User: The target is the head-tail connector protein from Eubacteriales.

Target sequence: MVMQDELEEIKNYLRIDFDDDDILLNTIILAGKEYIKNAIGYIDMGKPSFRVLLYTICADLYERRSYLIDKAIHTNKIIKSLILQLQLAGEEEC

Starting antibody Fv, numbered sequentially along each chain: VH: EVQLVESGGGLVQPGGSLRLSCAASGFTFDYYYIHWVRQAPGKGLEWVAGIYPYSGRAYYADSVKGRFTISADTSKNTAYLQMNSLRAEDTAVYYCARLTTDYYPDFDYWGQGTLVTVSS VL: DIQMTQSPSSLSASVGDRVTITCRASQDIDKYLAWYQQKPGKAPKLLISWASSLQSGVPSRFSGSGSGTDFTLTISSLQPEDFATYYCQQSYTETFTFGQGTKVEIK

Predicted complex (target, then binder):
Amino acid sequence: MVMQDELEEIKNYLRIDFDDDDILLNTIILAGKEYIKNAIGYIDMGKPSFRVLLYTICADLYERRSYLIDKAIHTNKIIKSLILQLQLAGEEEC
Amino acid sequence: EVQLVESGGGLVQPGGSLRLSCAASGFTFDYYYIHWVRQAPGKGLEWVAGIYPYSGRAYYADSVKGRFTISADTSKNTAYLQMNSLRAEDTAVYYCARLTTDYYPDFDYWGQGTLVTVSS
Amino acid sequence: DIQMTQSPSSLSASVGDRVTITCRASQDIDKYLAWYQQKPGKAPKLLISWASSLQSGVPSRFSGSGSGTDFTLTISSLQPEDFATYYCQQSYTETFTFGQGTKVEIK
């Protein structure tokens, strides 16, 4: 399961003050992290850019009530730009 | 590199108190859980307590609730375990460990431990 | 709390043997199961996460399998450096619990 503090951080970002969607949010968070790791090749939740990327993906998926992460990325230029920047940063450290 | 260094272990009498420290470096301390896991001599691992430094939310095993308090000082990248009303069964090596949230929750880095002995 | 039961508590084996250790959870924990190796006087080391995902730098002779309640750690060909105690641990709840450990000794 997603840790309670991470769930609460996402709920605060989305301004959700109820629990009815916690299962959906849990799934969205895990799916977002899986996509980030696969698309970028690594994930580091300690970096602000990774945290903003995850929150932005979760916001789009939650608003759409959908797990279609590819659509969110194709339609959100901020998500696309962050992914590219983090990919380049990871290659540079190699 | 990720490092966790425990300190503050020692000999203490039953009913006494002791404070352990876990100094962290090499990662963003605020956004990784810090946990204490103990191991009694010749025994297995037992989770004791955890904290998320950013929120300050703390979690405790039933065996230590009301006696132990975990805290974090983000300005010093240090977590603390205040142990009160100590008992002989609290005798153990106490490990500090990082719980990653990068993907699946796992204890990916551990300190070398500090020994706490509760004895008359 | 979720109880984690390992079997066997200890075993004796020779270099080159195939070793199998099992872990059972008292409830369904999906794949929220990790395996750790601990050598005497040392801190535990994470080997496997998500029941089967091998950590970076861990030899491929280690493998994990299972989901739900029953999990297995396998060492396909035991090496001298593999004599240690192995622990499973559930991360399904925030009150993490460990199995009691399995000591692997030289025969």

Expert: All structures and binding outcomes here are computed from modelled interfaces, not measured.

User: The first step changes VH Y to V at position 59, VH D to E at position 102 and VL Y to H at position 32. What happens?

Expert: VH Y59 hydrogen-bonds to target D5, VH D102 contacts target I43, D44 and M45, and VL Y32 holds target M1. The variant ranks lower. It has no reliable pose, so no single mutation can be blamed.

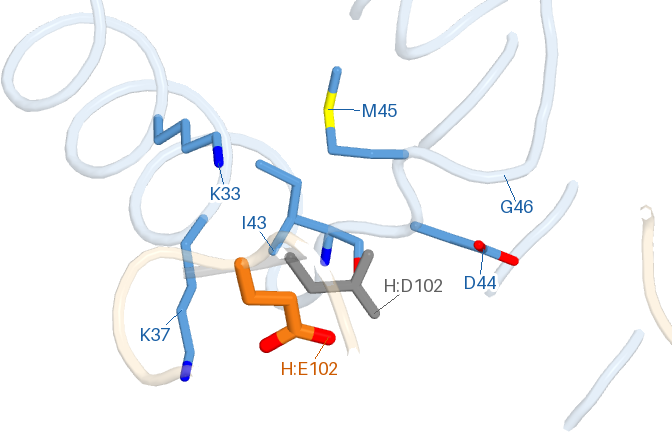
VH D to E at position 102 near target I43, D44 and M45, with the old side chain gray, the new orange and the target blue. Only one of the repeated predictions is pictured each time, with dashes for its possible hydrogen bonds; a bond that most other predictions lack is treated as absent in the text.

User: What about VH D to S at position 102 alone?

Expert: The aspartate hydrogen-bonds to the target M45 backbone but sits near the like-charged target D44. Predicted affinity falls. The pose is too uncertain to explain why, but removing the charge is not enough to help.

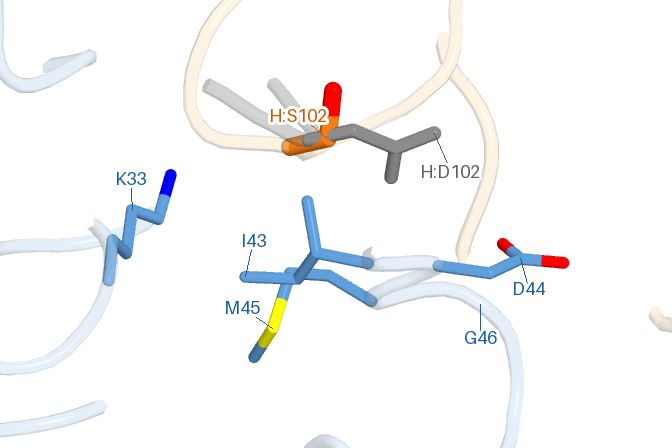
VH D to S at position 102, near target I43, D44 and M45.

User: And VH Y to S at position 33, L to P at position 99 and Y to I at position 103?

Expert: VH Y33 and L99 lie against target M3, Y33 also hydrogen-bonds to target D5, and Y103 covers target K33, E34 and K37. This set is predicted to diminish binding. No dependable pose emerges, though shrinking three contact residues plausibly costs packing.

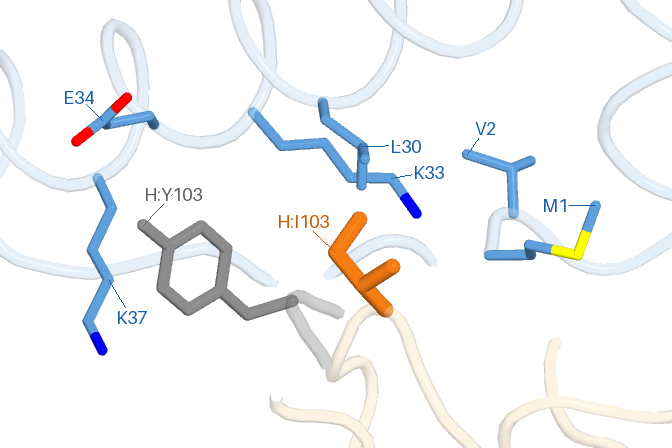
VH Y to I at position 103, overlaid on the parent's pose near target K33, E34 and K37.

User: Next come VH T to N at position 28, Y to S at position 31 and S to D at position 55.

Expert: These residues contact target G46, R51 and D5, respectively. The variant is predicted to bind worse. Its placement is uncertain, but an aspartate beside target D5 could be repelled.

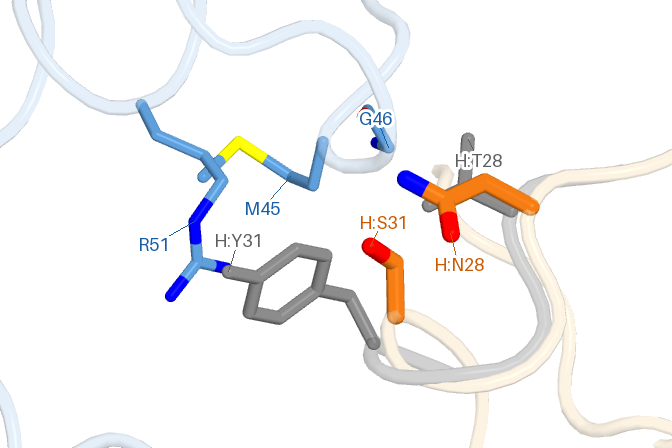
VH Y to S at position 31 and T to N at position 28, overlaid on the parent's pose near target G46 and R51.

User: How about VH Y to G at position 52, Y to D at position 59 and D to T at position 102?

Expert: VH Y52 spans target D5 and E9, Y59 bonds to target D5, and D102 meets target I43 to M45. Predicted affinity is about unchanged. The glycine grazes target D5, the new aspartate has no stable partner, and the threonine rests on target I43. New contacts from VH Y31 and Y54 may offset the losses. The starting design remains the parent.

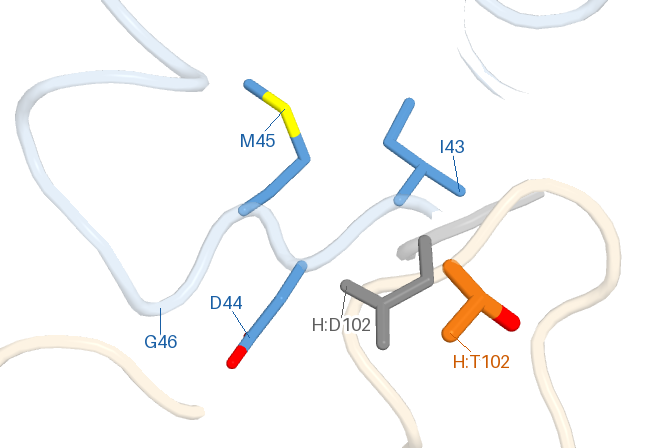
VH D to T at position 102, near target I43, D44 and M45.

User: What does VH Y to R at position 54 do?

Expert: The tyrosine only brushes target E9. The mutation is predicted to boost binding greatly and is carried forward. Arginine packs against E9 and forms a salt bridge, so complementary charge is the likely reason. VH D102 also loses its close approach to target D44.

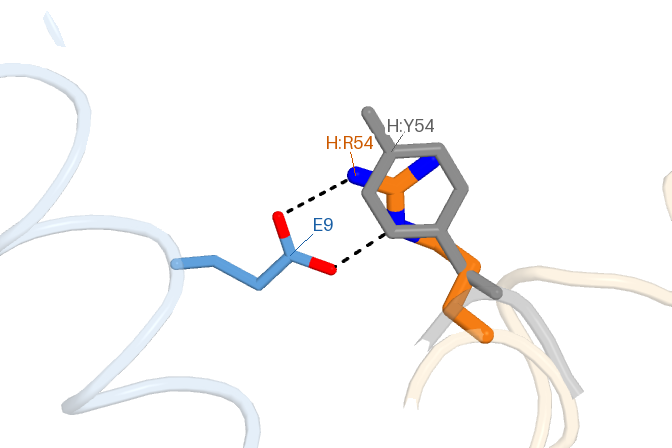
VH Y to R at position 54, near target E9.

User: And VH T to H at position 101?

Expert: The threonine packs against target M45 and hydrogen-bonds with target K33 and the M45 backbone. This variant ranks higher and becomes the parent. Histidine keeps those contacts and reaches target I43, probably filling the space along this loop better.

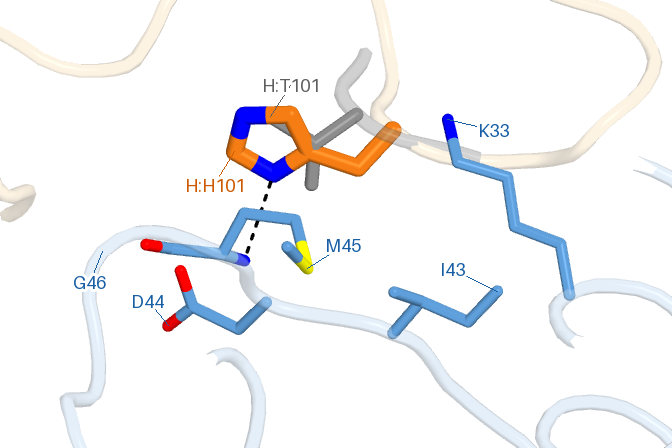
VH T to H at position 101, near target K33, I43 and M45.

User: Now VH T to N at position 28, T to S at position 100 and Y to I at position 103?

Expert: VH T28 rests on target G46, T100 has no lasting contact, and Y103 covers target L30, K33 and E34. Predicted affinity rises, and all three are kept. Asparagine adds a hydrogen bond to the target G46 backbone, serine stays unengaged, and isoleucine trades target L30 for K37. The credit cannot be divided. Two of these mutations appeared in lower-ranked sets earlier, so context seems to matter.

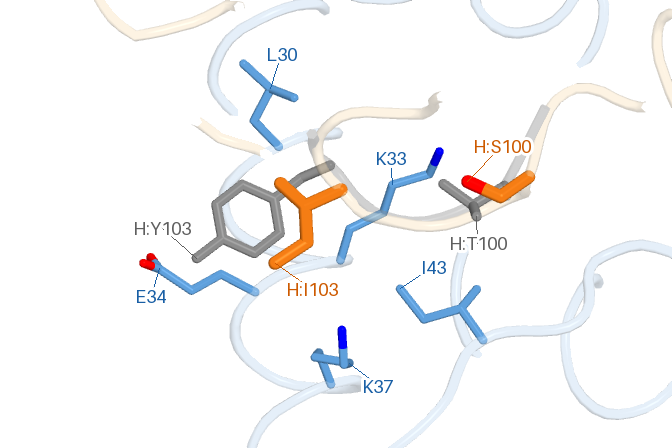
VH Y to I at position 103 and T to S at position 100, near target L30, K33, E34 and K37.

User: What about VH Y to L at position 31?

Expert: The ring lies against target M45, G46 and R51. The variant is predicted to bind far worse. Leucine misses M45, while VH R54 loses its salt bridge to target E9 and approaches the positive target R51. The ring may help align neighbouring contacts.

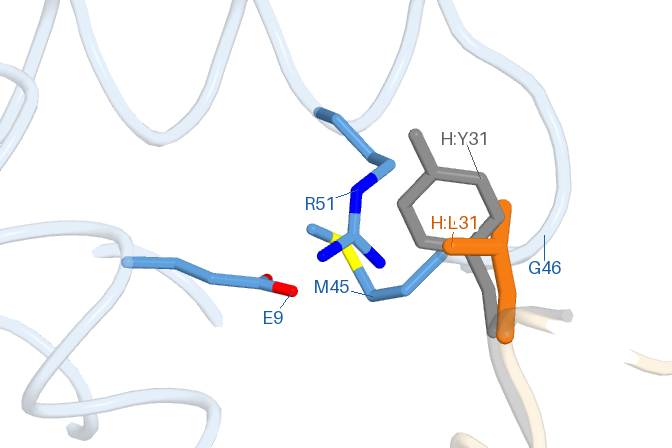
VH Y to L at position 31, near target E9, M45, G46 and R51.

User: And VH Y to R at position 59?

Expert: In this parent the tyrosine only skims target Q4 and D5. The ranking holds about level, so the parent stays. Arginine forms a salt bridge with D5, but VL E94 now sits near that same acid, perhaps cancelling the gain.

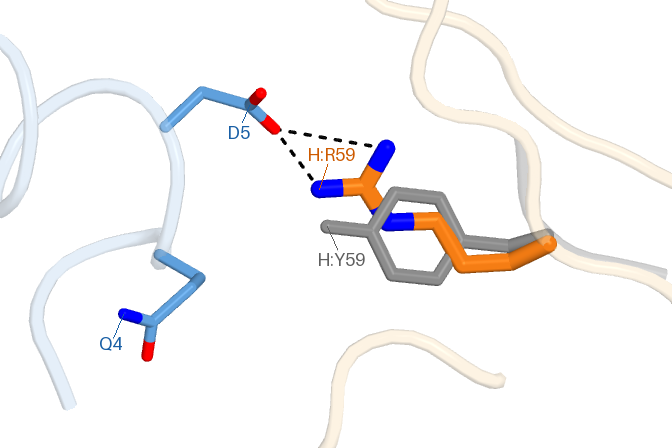
VH Y to R at position 59, near target Q4 and D5.

User: How does VL Y to D at position 32 fare?

Expert: The tyrosine hydrogen-bonds to the target M1 backbone. Predicted binding is essentially the same, and the mutation is not kept. Aspartate hardly reaches M1, suggesting that this bond contributes little.

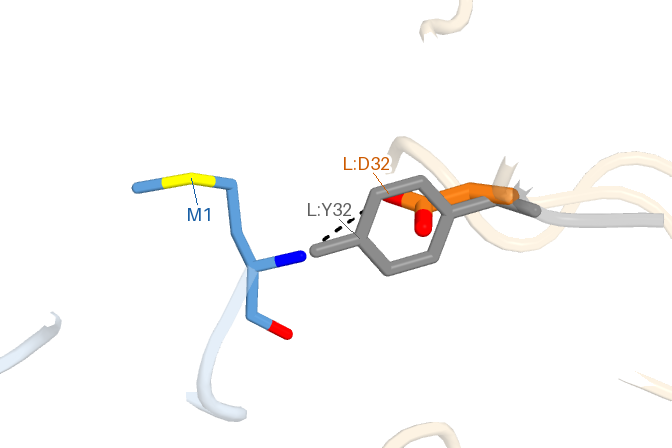
VL Y to D at position 32, near target M1.

User: Suppose that mutation joins VH Y to F at position 33 and I to S at position 103?

Expert: VL Y32 bonds to target M1, VH Y33 packs on target M3 and bonds twice to D5, and VH I103 covers target K33, E34 and K37. The combination ranks lower. Phenylalanine keeps the packing but loses both hydrogen bonds, and serine swaps its packing for bonds to the target L30 and E34 backbone. Since the VL mutation alone is neutral, either or both VH mutations are the likely cause.

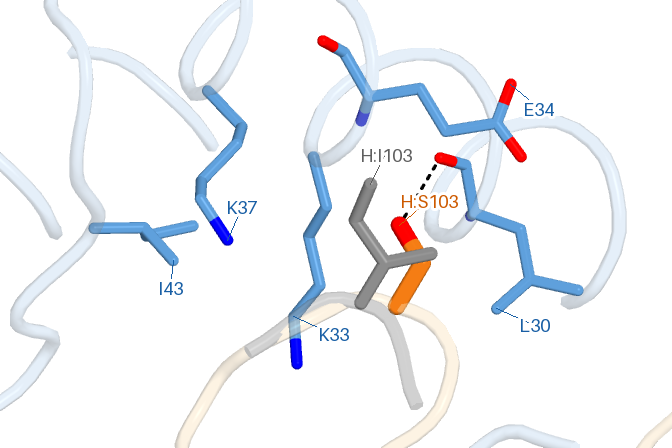
VH I to S at position 103, near target L30, K33, E34 and K37.

User: What about VH Y to P at position 31?

Expert: The tyrosine packs against target M45, G46 and R51. Predicted affinity falls sharply. Proline only grazes all three, and VH R54 approaches target R51, as it does with leucine. Both results suggest this site needs the broad ring.

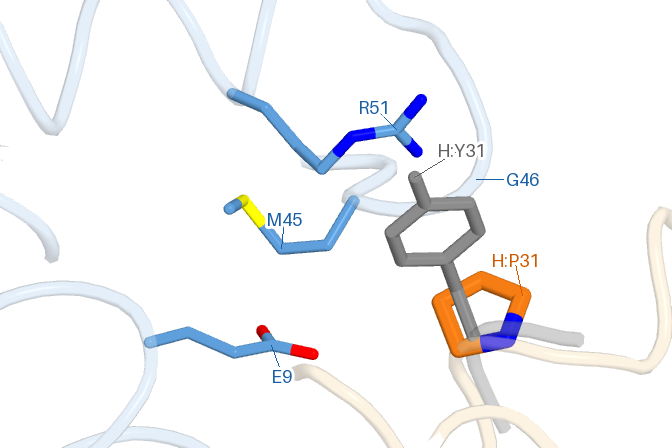
VH Y to P at position 31, near target E9, M45, G46 and R51.

User: And VH D to S at position 30, Y to M at position 59 and I to V at position 103?

Expert: VH D30 has no stable contact, Y59 skims target Q4 and D5, and I103 covers target K33, E34 and K37. The variant is predicted to bind better and becomes the parent. Valine keeps that packing, while serine and methionine make no lasting contact. VH Y104 gains a hydrogen bond to target E34 and VH R57 reaches target Q4, which may help, but no mutation is isolated.

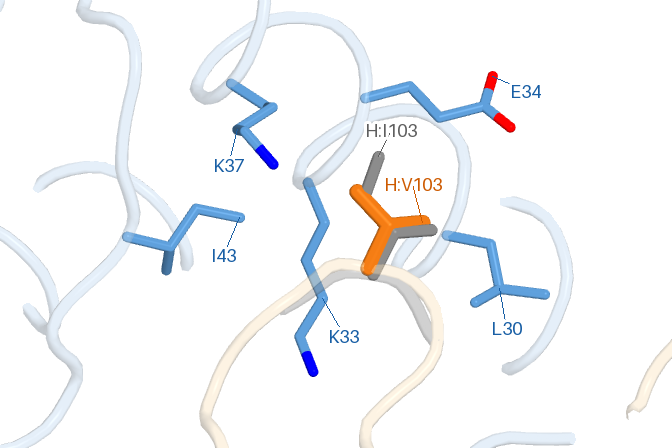
VH I to V at position 103, near target K33, E34 and K37.

User: What does VH Y to T at position 52 do?

Expert: The tyrosine packs on target D5 and E9 and hydrogen-bonds to E9. The mutation is predicted to diminish binding. Threonine bonds to D5 but misses E9, and VH Y31 and Y33 lose contacts, which probably adds to the cost.

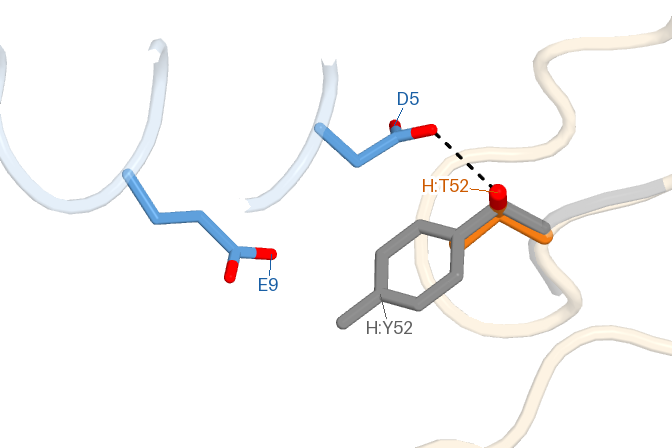
VH Y to T at position 52, near target D5 and E9.

User: And VL F to W at position 96?

Expert: The phenylalanine makes only glancing contact with target M3. The variant ranks about equal and is not kept. Tryptophan packs against M3, but the contacts do not explain why this brings no gain.

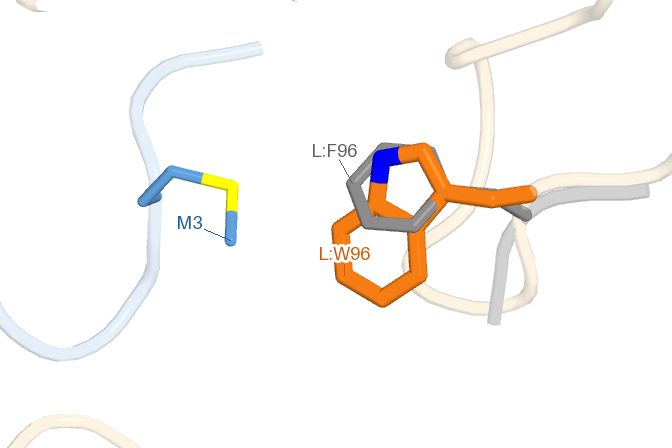
VL F to W at position 96, near target M3.

User: What about VH Y to K at position 52?

Expert: The tyrosine spans target D5 and E9. Predicted affinity falls. Lysine forms a salt bridge with D5 but misses E9, and VH Y33 and S55 each lose a bond to D5. Tyrosine seems to suit this parent's network, although glycine was tolerated earlier alongside other mutations.

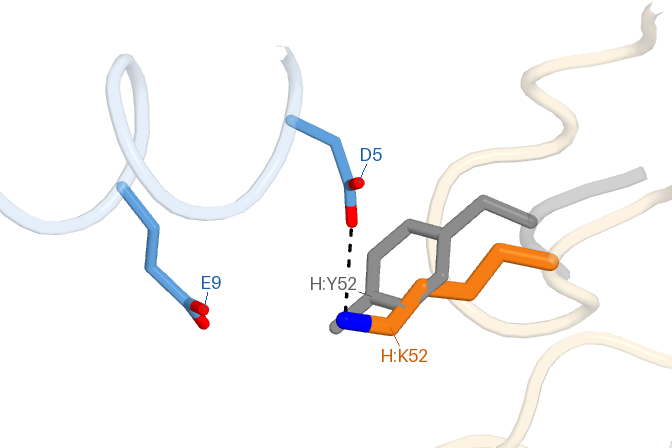
VH Y to K at position 52, near target D5 and E9.

User: Which design is best overall, and what does this target want?

Expert: The best is the parent from step 14, predicted to bind far better than the start. Its mutations, all in VH, give N28, S30, R54, M59, S100, H101 and V103.

Its sequence: VH: EVQLVESGGGLVQPGGSLRLSCAASGFNFSYYYIHWVRQAPGKGLEWVAGIYPRSGRAMYADSVKGRFTISADTSKNTAYLQMNSLRAEDTAVYYCARLSHDVYPDFDYWGQGTLVTVSS VL: DIQMTQSPSSLSASVGDRVTITCRASQDIDKYLAWYQQKPGKAPKLLISWASSLQSGVPSRFSGSGSGTDFTLTISSLQPEDFATYYCQQSYTETFTFGQGTKVEIK

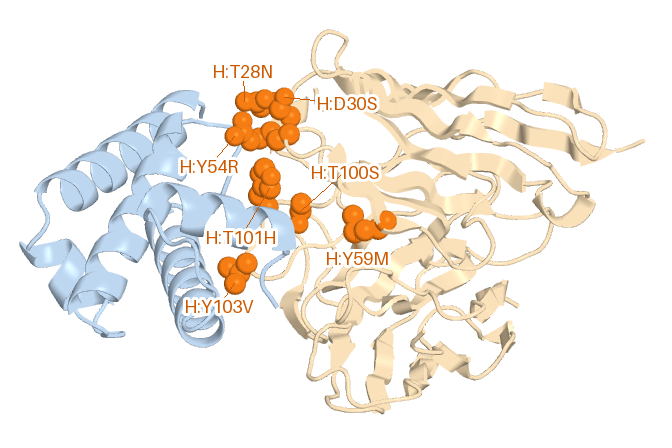
The whole final complex, with the target pale blue, the binder pale orange and the changed side chains as orange spheres.

The predictions favor arginine at VH 54 to pair with target E9, supported by VH Y33, Y52, S55 and R57 around target D5 and E9. They favor tyrosine at VH 31 against target M45, G46 and R51, and histidine at VH 101 against target I43 and M45. A branched hydrophobic residue at VH 103 appears to suit target K33, E34 and K37, though it is only tested in combinations.

VH 59, VL 32 and VL 96 look tolerant. The mutations to avoid are those that remove the ring at VH 31 or, in this design, VH 52. Extra salt bridges to target D5 bring no predicted benefit, so preserving its existing hydrogen bonds looks the better choice.